The surface that this binder covered was a short stretch of helix and the loop leading into it, on a bacterial elongation factor of the GreA/GreB family. There, a tryptophan and a leucine lay among charged and polar side chains. All the structures and outcomes we will follow were computed predictions, and none was tested by experiment.

The target had this sequence: MNAGPVVSTLDYARLQPLLEGPHLDAPVWRLRTLLERARRVAPRQVPPDVVTMNSRVVVRHPGDNEPETYDLCYPDADSRGLSVLSPLGAALLGAREGESVECAGGRVSRRVTVERIAYQPERERHFDR

The starting design was a helical minibinder of 63 residues: PTMEEILSKLSPEELVRQFADNGLPHLEDPSLTEAEALAKASSEEDRDNIKLFFRIKAAKAAQ

At the outset, Met3 and Leu7 from the binder's first helix and Gln18, Phe19 and Asn22 from its second gathered around the target's Trp29. Binder Ile6 lay against target Leu24 and Arg32, while Glu45, in the binder's fourth helix, formed a salt bridge with target Arg30. Each trial mutated the best design so far, which I will call the parent sequence.

In the first trial, swapping in Met3Phe left a weaker predicted binder. The methionine had rested against target Leu24, Trp29, Arg32 and Glu36, with a backbone hydrogen bond to Glu36. With phenylalanine, the binder could not be placed reliably on the target. Perhaps a rigid ring could not follow the contour that a flexible chain had fitted.

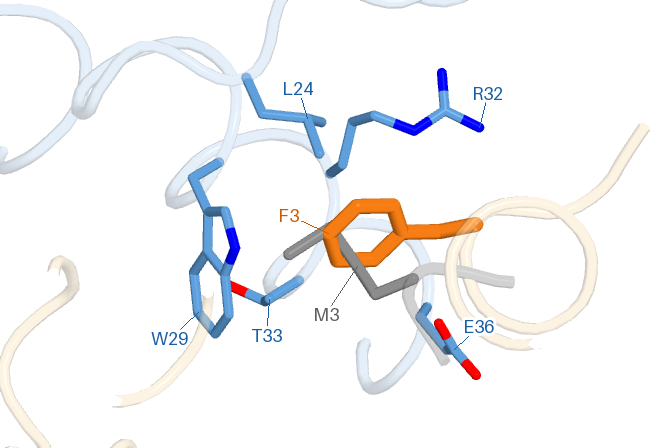
Met3Phe is shown near target Leu24, Trp29, Arg32 and Glu36, with the old side chain gray, the new one orange and target residues blue. These views use one predicted model apiece and draw its polar contacts as dashes; only those that persist from model to model count as bonds in the text.

The next variant combined Thr2His and Leu7Ile, and it was predicted to bind more weakly than the parent sequence. Thr2, in the binder's opening loop, had only grazed target Glu36, whereas Leu7 had nestled against target Leu24 and Trp29. The variant had no dependable binding position. Isoleucine branches closer to the backbone and may have spoiled that fit, but neither mutation was tested alone.

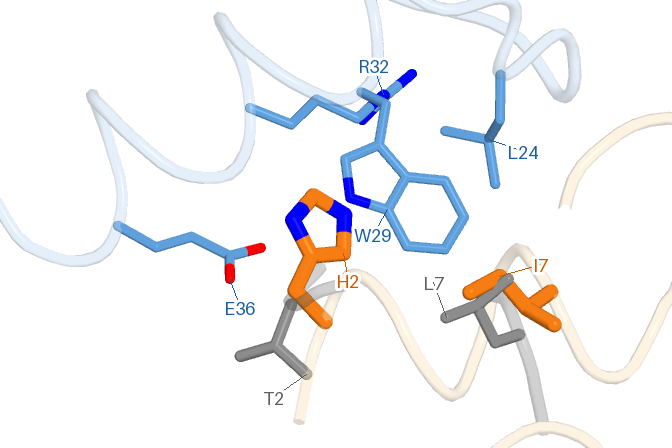
Thr2His and Leu7Ile appear with target Leu24, Trp29, Arg32 and Glu36.

With Phe19Leu, the binder's modelled grip was looser than before. Phe19 had leaned on target Trp29, and once it was replaced, the arrangement of the complex became uncertain. Leucine is also hydrophobic, so the size or flat face of the ring seemed to matter.

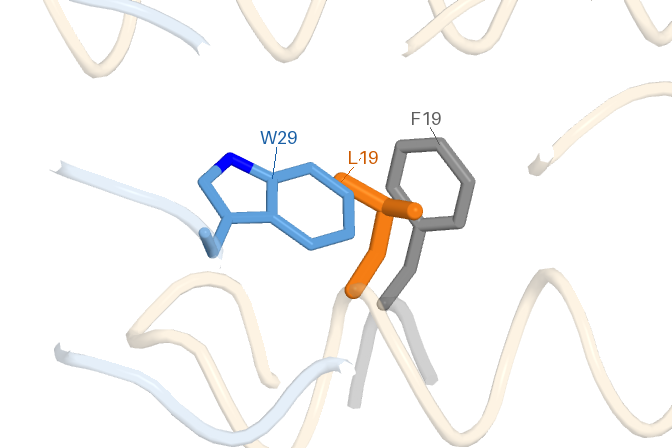
Phe19Leu is drawn beside target Trp29.

Pro1Leu together with Phe19Leu probably impaired binding, according to the prediction. The binder's Pro1 had made a backbone hydrogen bond to target Arg32, and Phe19 had met target Trp29, but no clear complex emerged for the variant. Since Phe19Leu had already done poorly alone, this said little about leucine at the tip of the chain.

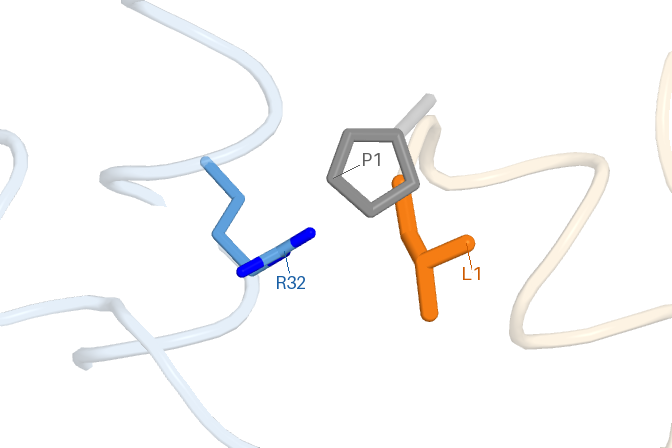
Pro1Leu is shown with target Arg32.

When the binder acquired Phe19Asp, the complex was expected to be less stable. The ring that had touched target Trp29 was gone, and again the binder's placement was unresolved. Aspartate is short, charged and costly to remove from water, which plausibly made it a poor partner for tryptophan.

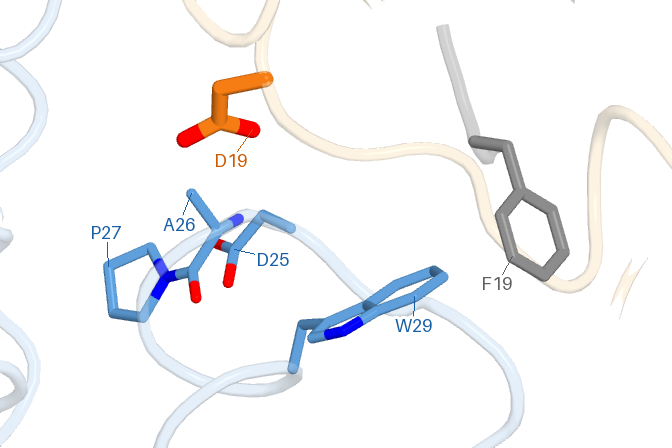
Phe19Asp, laid onto the earlier design's pose, appears near target Asp25, Ala26, Pro27 and Trp29.

Introducing Glu14Gln made the design a stronger binder in the prediction. Neither side chain at this position in the second helix kept a lasting contact with the target. Elsewhere, binder Glu45 came to rest on target Arg37, and binder Met3 lost its backbone hydrogen bond to target Glu36. Removing a negative charge may have acted indirectly, but the contacts did not explain the gain. The mutation entered the parent sequence.

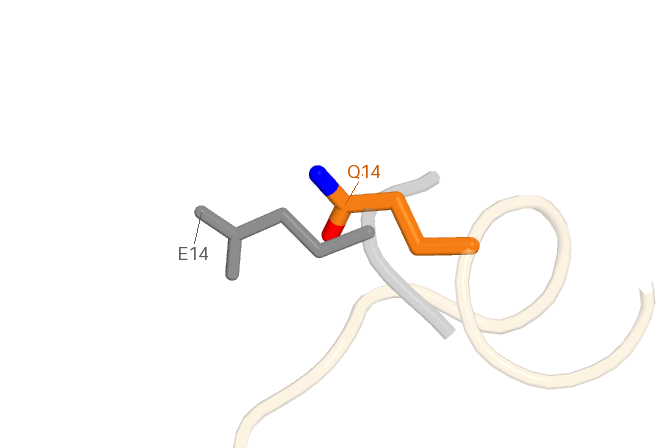
Glu14Gln is shown with no target residue close enough to draw.

Built from that new parent sequence, the Asn22His variant was computed to be the weaker binder. Asn22 had sat against target Trp29, and with histidine no trustworthy arrangement was found. There may have been too little room for a ring at this spot in the second helix.

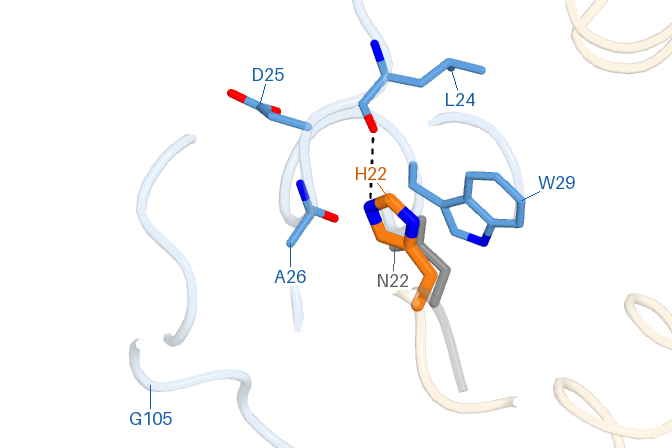
Asn22His appears among target Leu24, Asp25, Ala26 and Trp29.

The Asn49His variant's predicted grip was far tighter than before. In the binder's fourth helix, asparagine had scarcely reached target Trp29 and Thr33. Histidine settled against both and made a hydrogen bond to Thr33, although binder Met3 slipped away from target Leu24. A histidine ring offers a flat surface along with polar nitrogens, which likely suited an aromatic residue lying next to a hydroxyl group. His49 was carried forward.

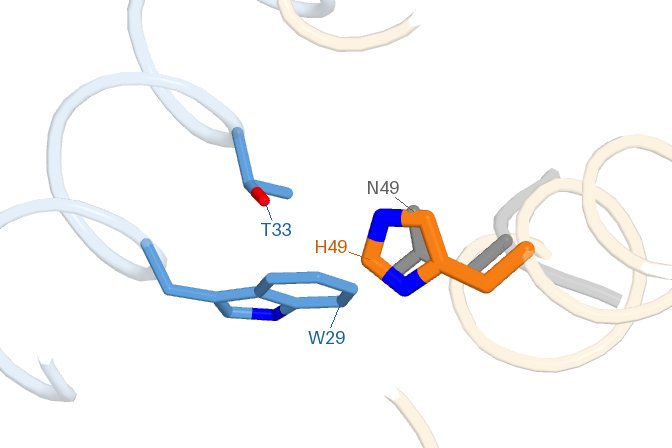
Asn49His is drawn with target Trp29 and Thr33.

Asp21Asn probably made no difference to modelled binding. The aspartate, in the second helix, had brushed target Gly106 and Arg107, and the neutral asparagine held no consistent contact. Any attraction between that acid and the arginine apparently counted for little, and the parent sequence kept Asp21.

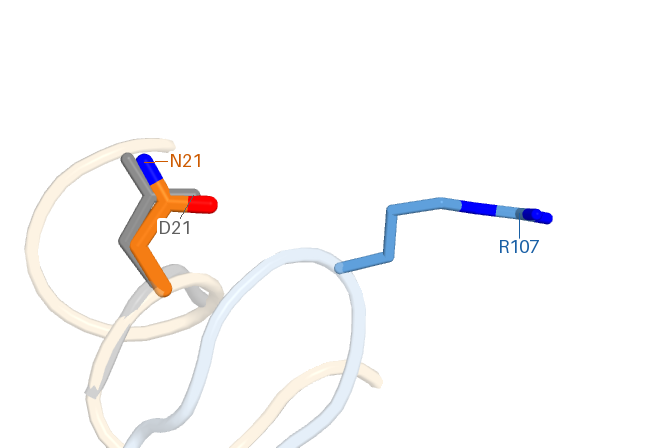
Asp21Asn is shown near target Arg107.

With Thr2Lys in the binder, the complex was predicted to be about as stable as before. Threonine and lysine both merely skimmed target Arg32 and Glu36. The added positive charge found no salt bridge with the glutamate, and the mutation was not retained.

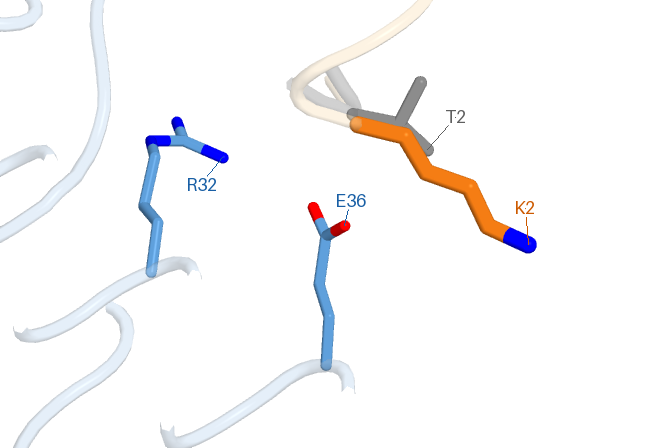
Thr2Lys appears beside target Arg32 and Glu36.

Swapping in Pro1Gln gave a stronger predicted binder. Both residues made a backbone hydrogen bond to target Arg32, so the contacts offered no clear reason. Proline's ring constrains the backbone, and freeing the end of the chain was one possible benefit. Gln1 joined the parent sequence.

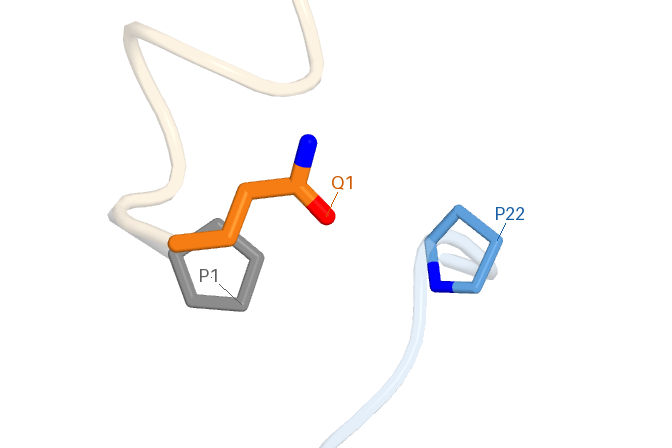
Pro1Gln is drawn near target Pro22.

The Gln1Asn variant, made from that parent sequence, was computed to bind about equally well. Asparagine kept the backbone hydrogen bond to target Arg32 and also bonded to it through its side chain. Exposed hydrogen bonds compete with water, which may be why the addition brought no clear benefit. Gln1 stayed.

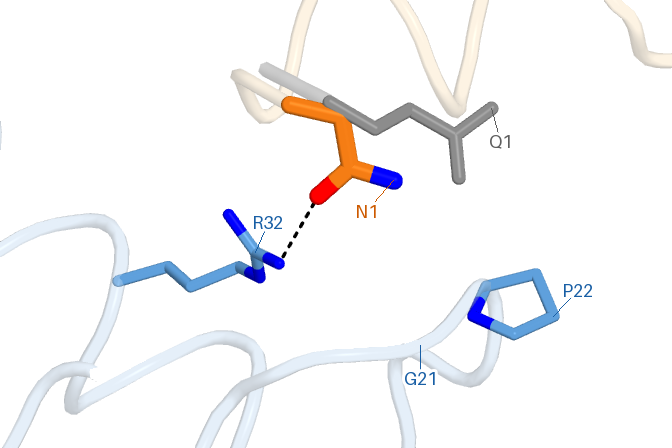
Gln1Asn is shown with target Gly21, Pro22 and Arg32.

With Thr2Tyr, the expected hold on the target was looser. Like threonine, tyrosine made only glancing contact with target Arg32 and Glu36, leaving the decline unexplained. Because the long lysine had been tolerated here, any penalty may have come from the ring's rigid bulk.

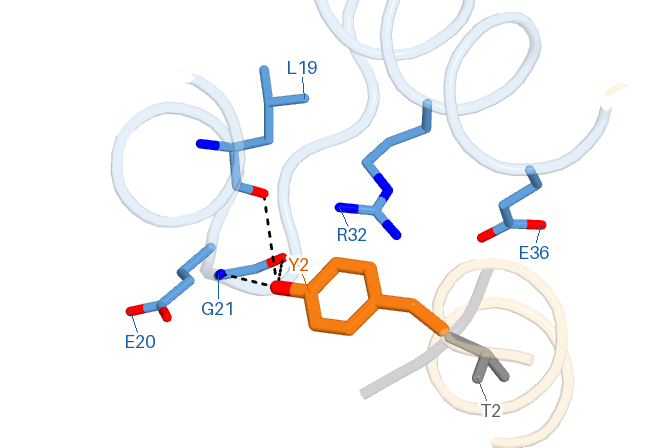
Thr2Tyr appears with target Leu19, Glu20, Gly21, Arg32 and Glu36.

Leu7Ser probably weakened binding, as modelled. Leucine had covered target Leu24 and Trp29, whereas serine hardly reached the former and left the latter. The hydrogen bond to the backbone of target Leu24 passed from binder Gln18 to binder Asn22, and binder Ile6 gained contact with target Arg32. These adjustments apparently could not make up for the missing hydrophobic side chain.

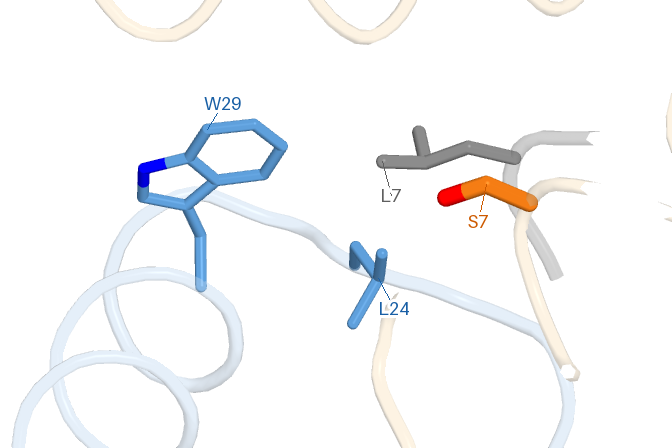
Leu7Ser is drawn beside target Leu24 and Trp29.

Once the binder took on Glu45Leu, the predicted complex was far less stable. Both side chains lay against target Thr33 and Arg37, while binder Met3 traded its packing on target Glu36 for target Leu24. Glu45 had no salt bridge in this parent sequence, yet its negative charge may still have complemented the arginine-rich surface. Leucine could preserve the contact but offered no such attraction.

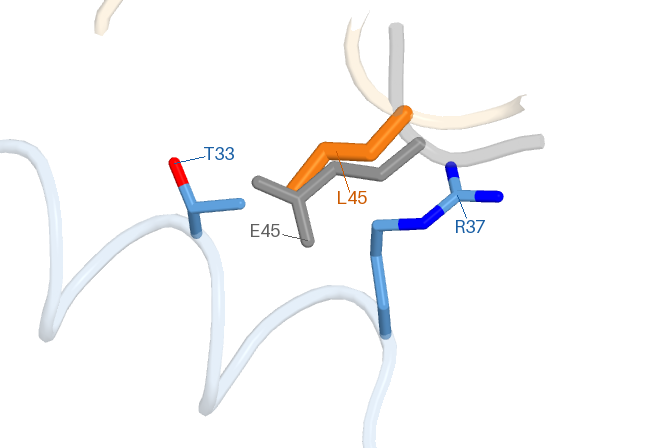
Glu45Leu is shown with target Thr33 and Arg37.

Putting in Phe19His and Glu44Arg together left a binder expected to be weaker. Histidine still met target Trp29, as phenylalanine had, and binder Met3 regained target Leu24. In the fourth helix, Glu44 had only just reached target Arg37, but the new arginine pressed against it, bringing positive charges together. Repulsion was a reasonable suspect, as was the more polar ring at position 19, and this trial could not separate them.

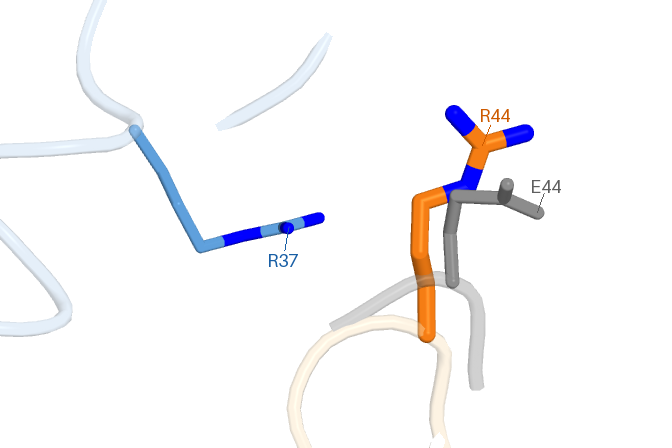
Glu44Arg appears next to target Arg37.

The Glu44Tyr variant was a weaker predicted binder than the parent sequence. Tyrosine, like glutamate, had only a faint contact with target Arg37, so the ring added no real packing. Both replacements tried at position 44 removed an acid near that arginine, suggesting that the charge was useful even without a close pairing.

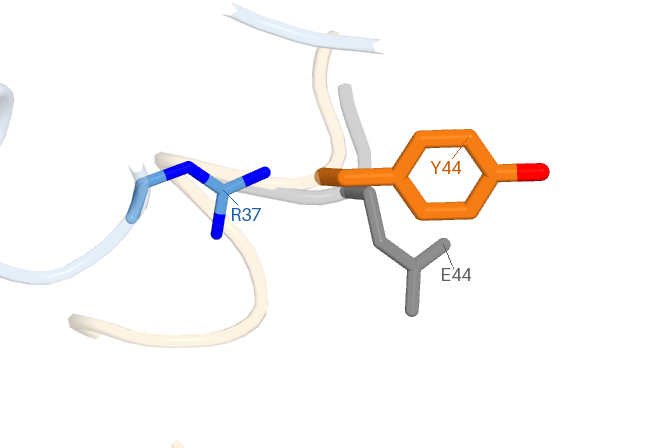
Glu44Tyr is drawn with target Arg37.

The Met3Leu variant's computed grip was looser than before. Methionine had stretched across target Trp29, Arg32 and Glu36. Leucine kept Trp29 and the backbone hydrogen bond to Glu36, and picked up target Leu24, but no longer packed against Arg32 or Glu36. Binder Ile6 did gain contact with Arg32. Taken with the phenylalanine result, this suggested that the site suited a long, unbranched chain.

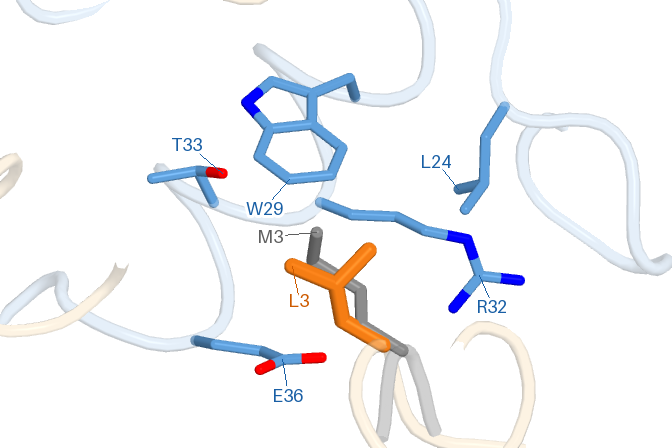
Met3Leu is shown among target Leu24, Trp29, Arg32 and Glu36.

The binder mutations Leu24Phe and Asp48Phe together probably improved binding in the prediction. The binder's own Leu24, in a loop, had made no persistent contact, and phenylalanine there just brushed target Trp29. In the fourth helix, Asp48 gave up a salt bridge with target Arg37, and its replacement lay against target Thr33 and Arg37. Binder Ile6 also gained contact with target Arg32, and binder His49 a hydrogen bond to target Trp29. A ring can cover threonine's methyl group and lie along arginine, which may have outweighed an exposed salt bridge, but neither mutation could be credited alone. Both were kept.

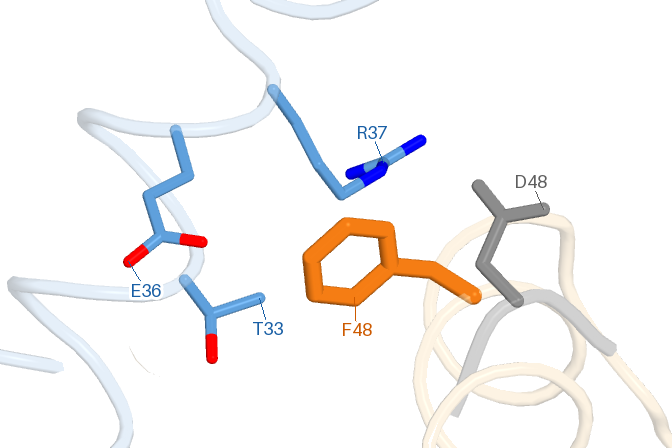
Asp48Phe appears with target Thr33, Glu36 and Arg37.

That variant was the best design overall, carrying Pro1Gln, Glu14Gln, Leu24Phe, Asp48Phe and Asn49His. It was predicted to bind far better than the starting design, and its interface was modelled with confidence.

Its sequence was: QTMEEILSKLSPEQLVRQFADNGFPHLEDPSLTEAEALAKASSEEDRFHIKLFFRIKAAKAAQ

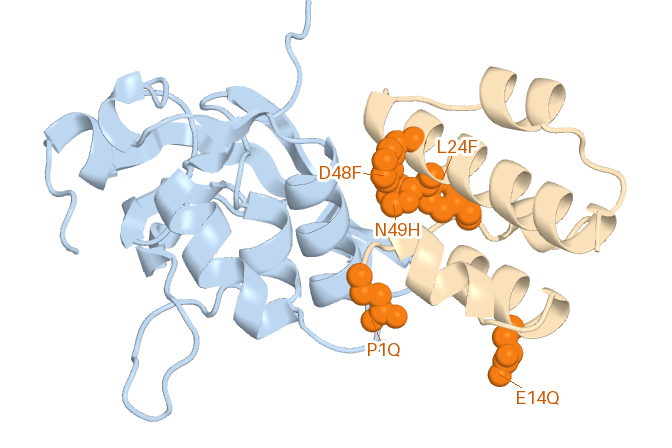
The whole final complex is shown with the target pale blue, the binder pale orange and the side chains that differ from the start as orange spheres.

So what did this target want from a binder? The predictions favored a close-fitting enclosure for target Trp29 and its neighbors, built from a flexible methionine at binder position 3, a hydrophobic leucine at 7, a nonpolar aromatic ring at 19 and a compact asparagine at 22. They strongly favored histidine at 49, which finally both packed against and hydrogen-bonded to target Trp29 and Thr33. Binder Ile6 and Gln18 also lined this patch, and binder Glu28 formed a salt bridge with target Arg107, though these were never varied.

Toward target Thr33 and Arg37, the predictions favored keeping glutamate at binder position 44 and especially 45, and placing phenylalanine at 48, at least alongside phenylalanine at binder position 24. They preferred glutamine to the original residues at 1 and 14, for less evident reasons, with asparagine serving about as well at 1. They weighed against tyrosine at binder position 2, a branched or aromatic chain at 3, a small polar residue at 7, the loss of the ring at 19, and hydrophobic or positive replacements for the glutamates facing the target's arginines.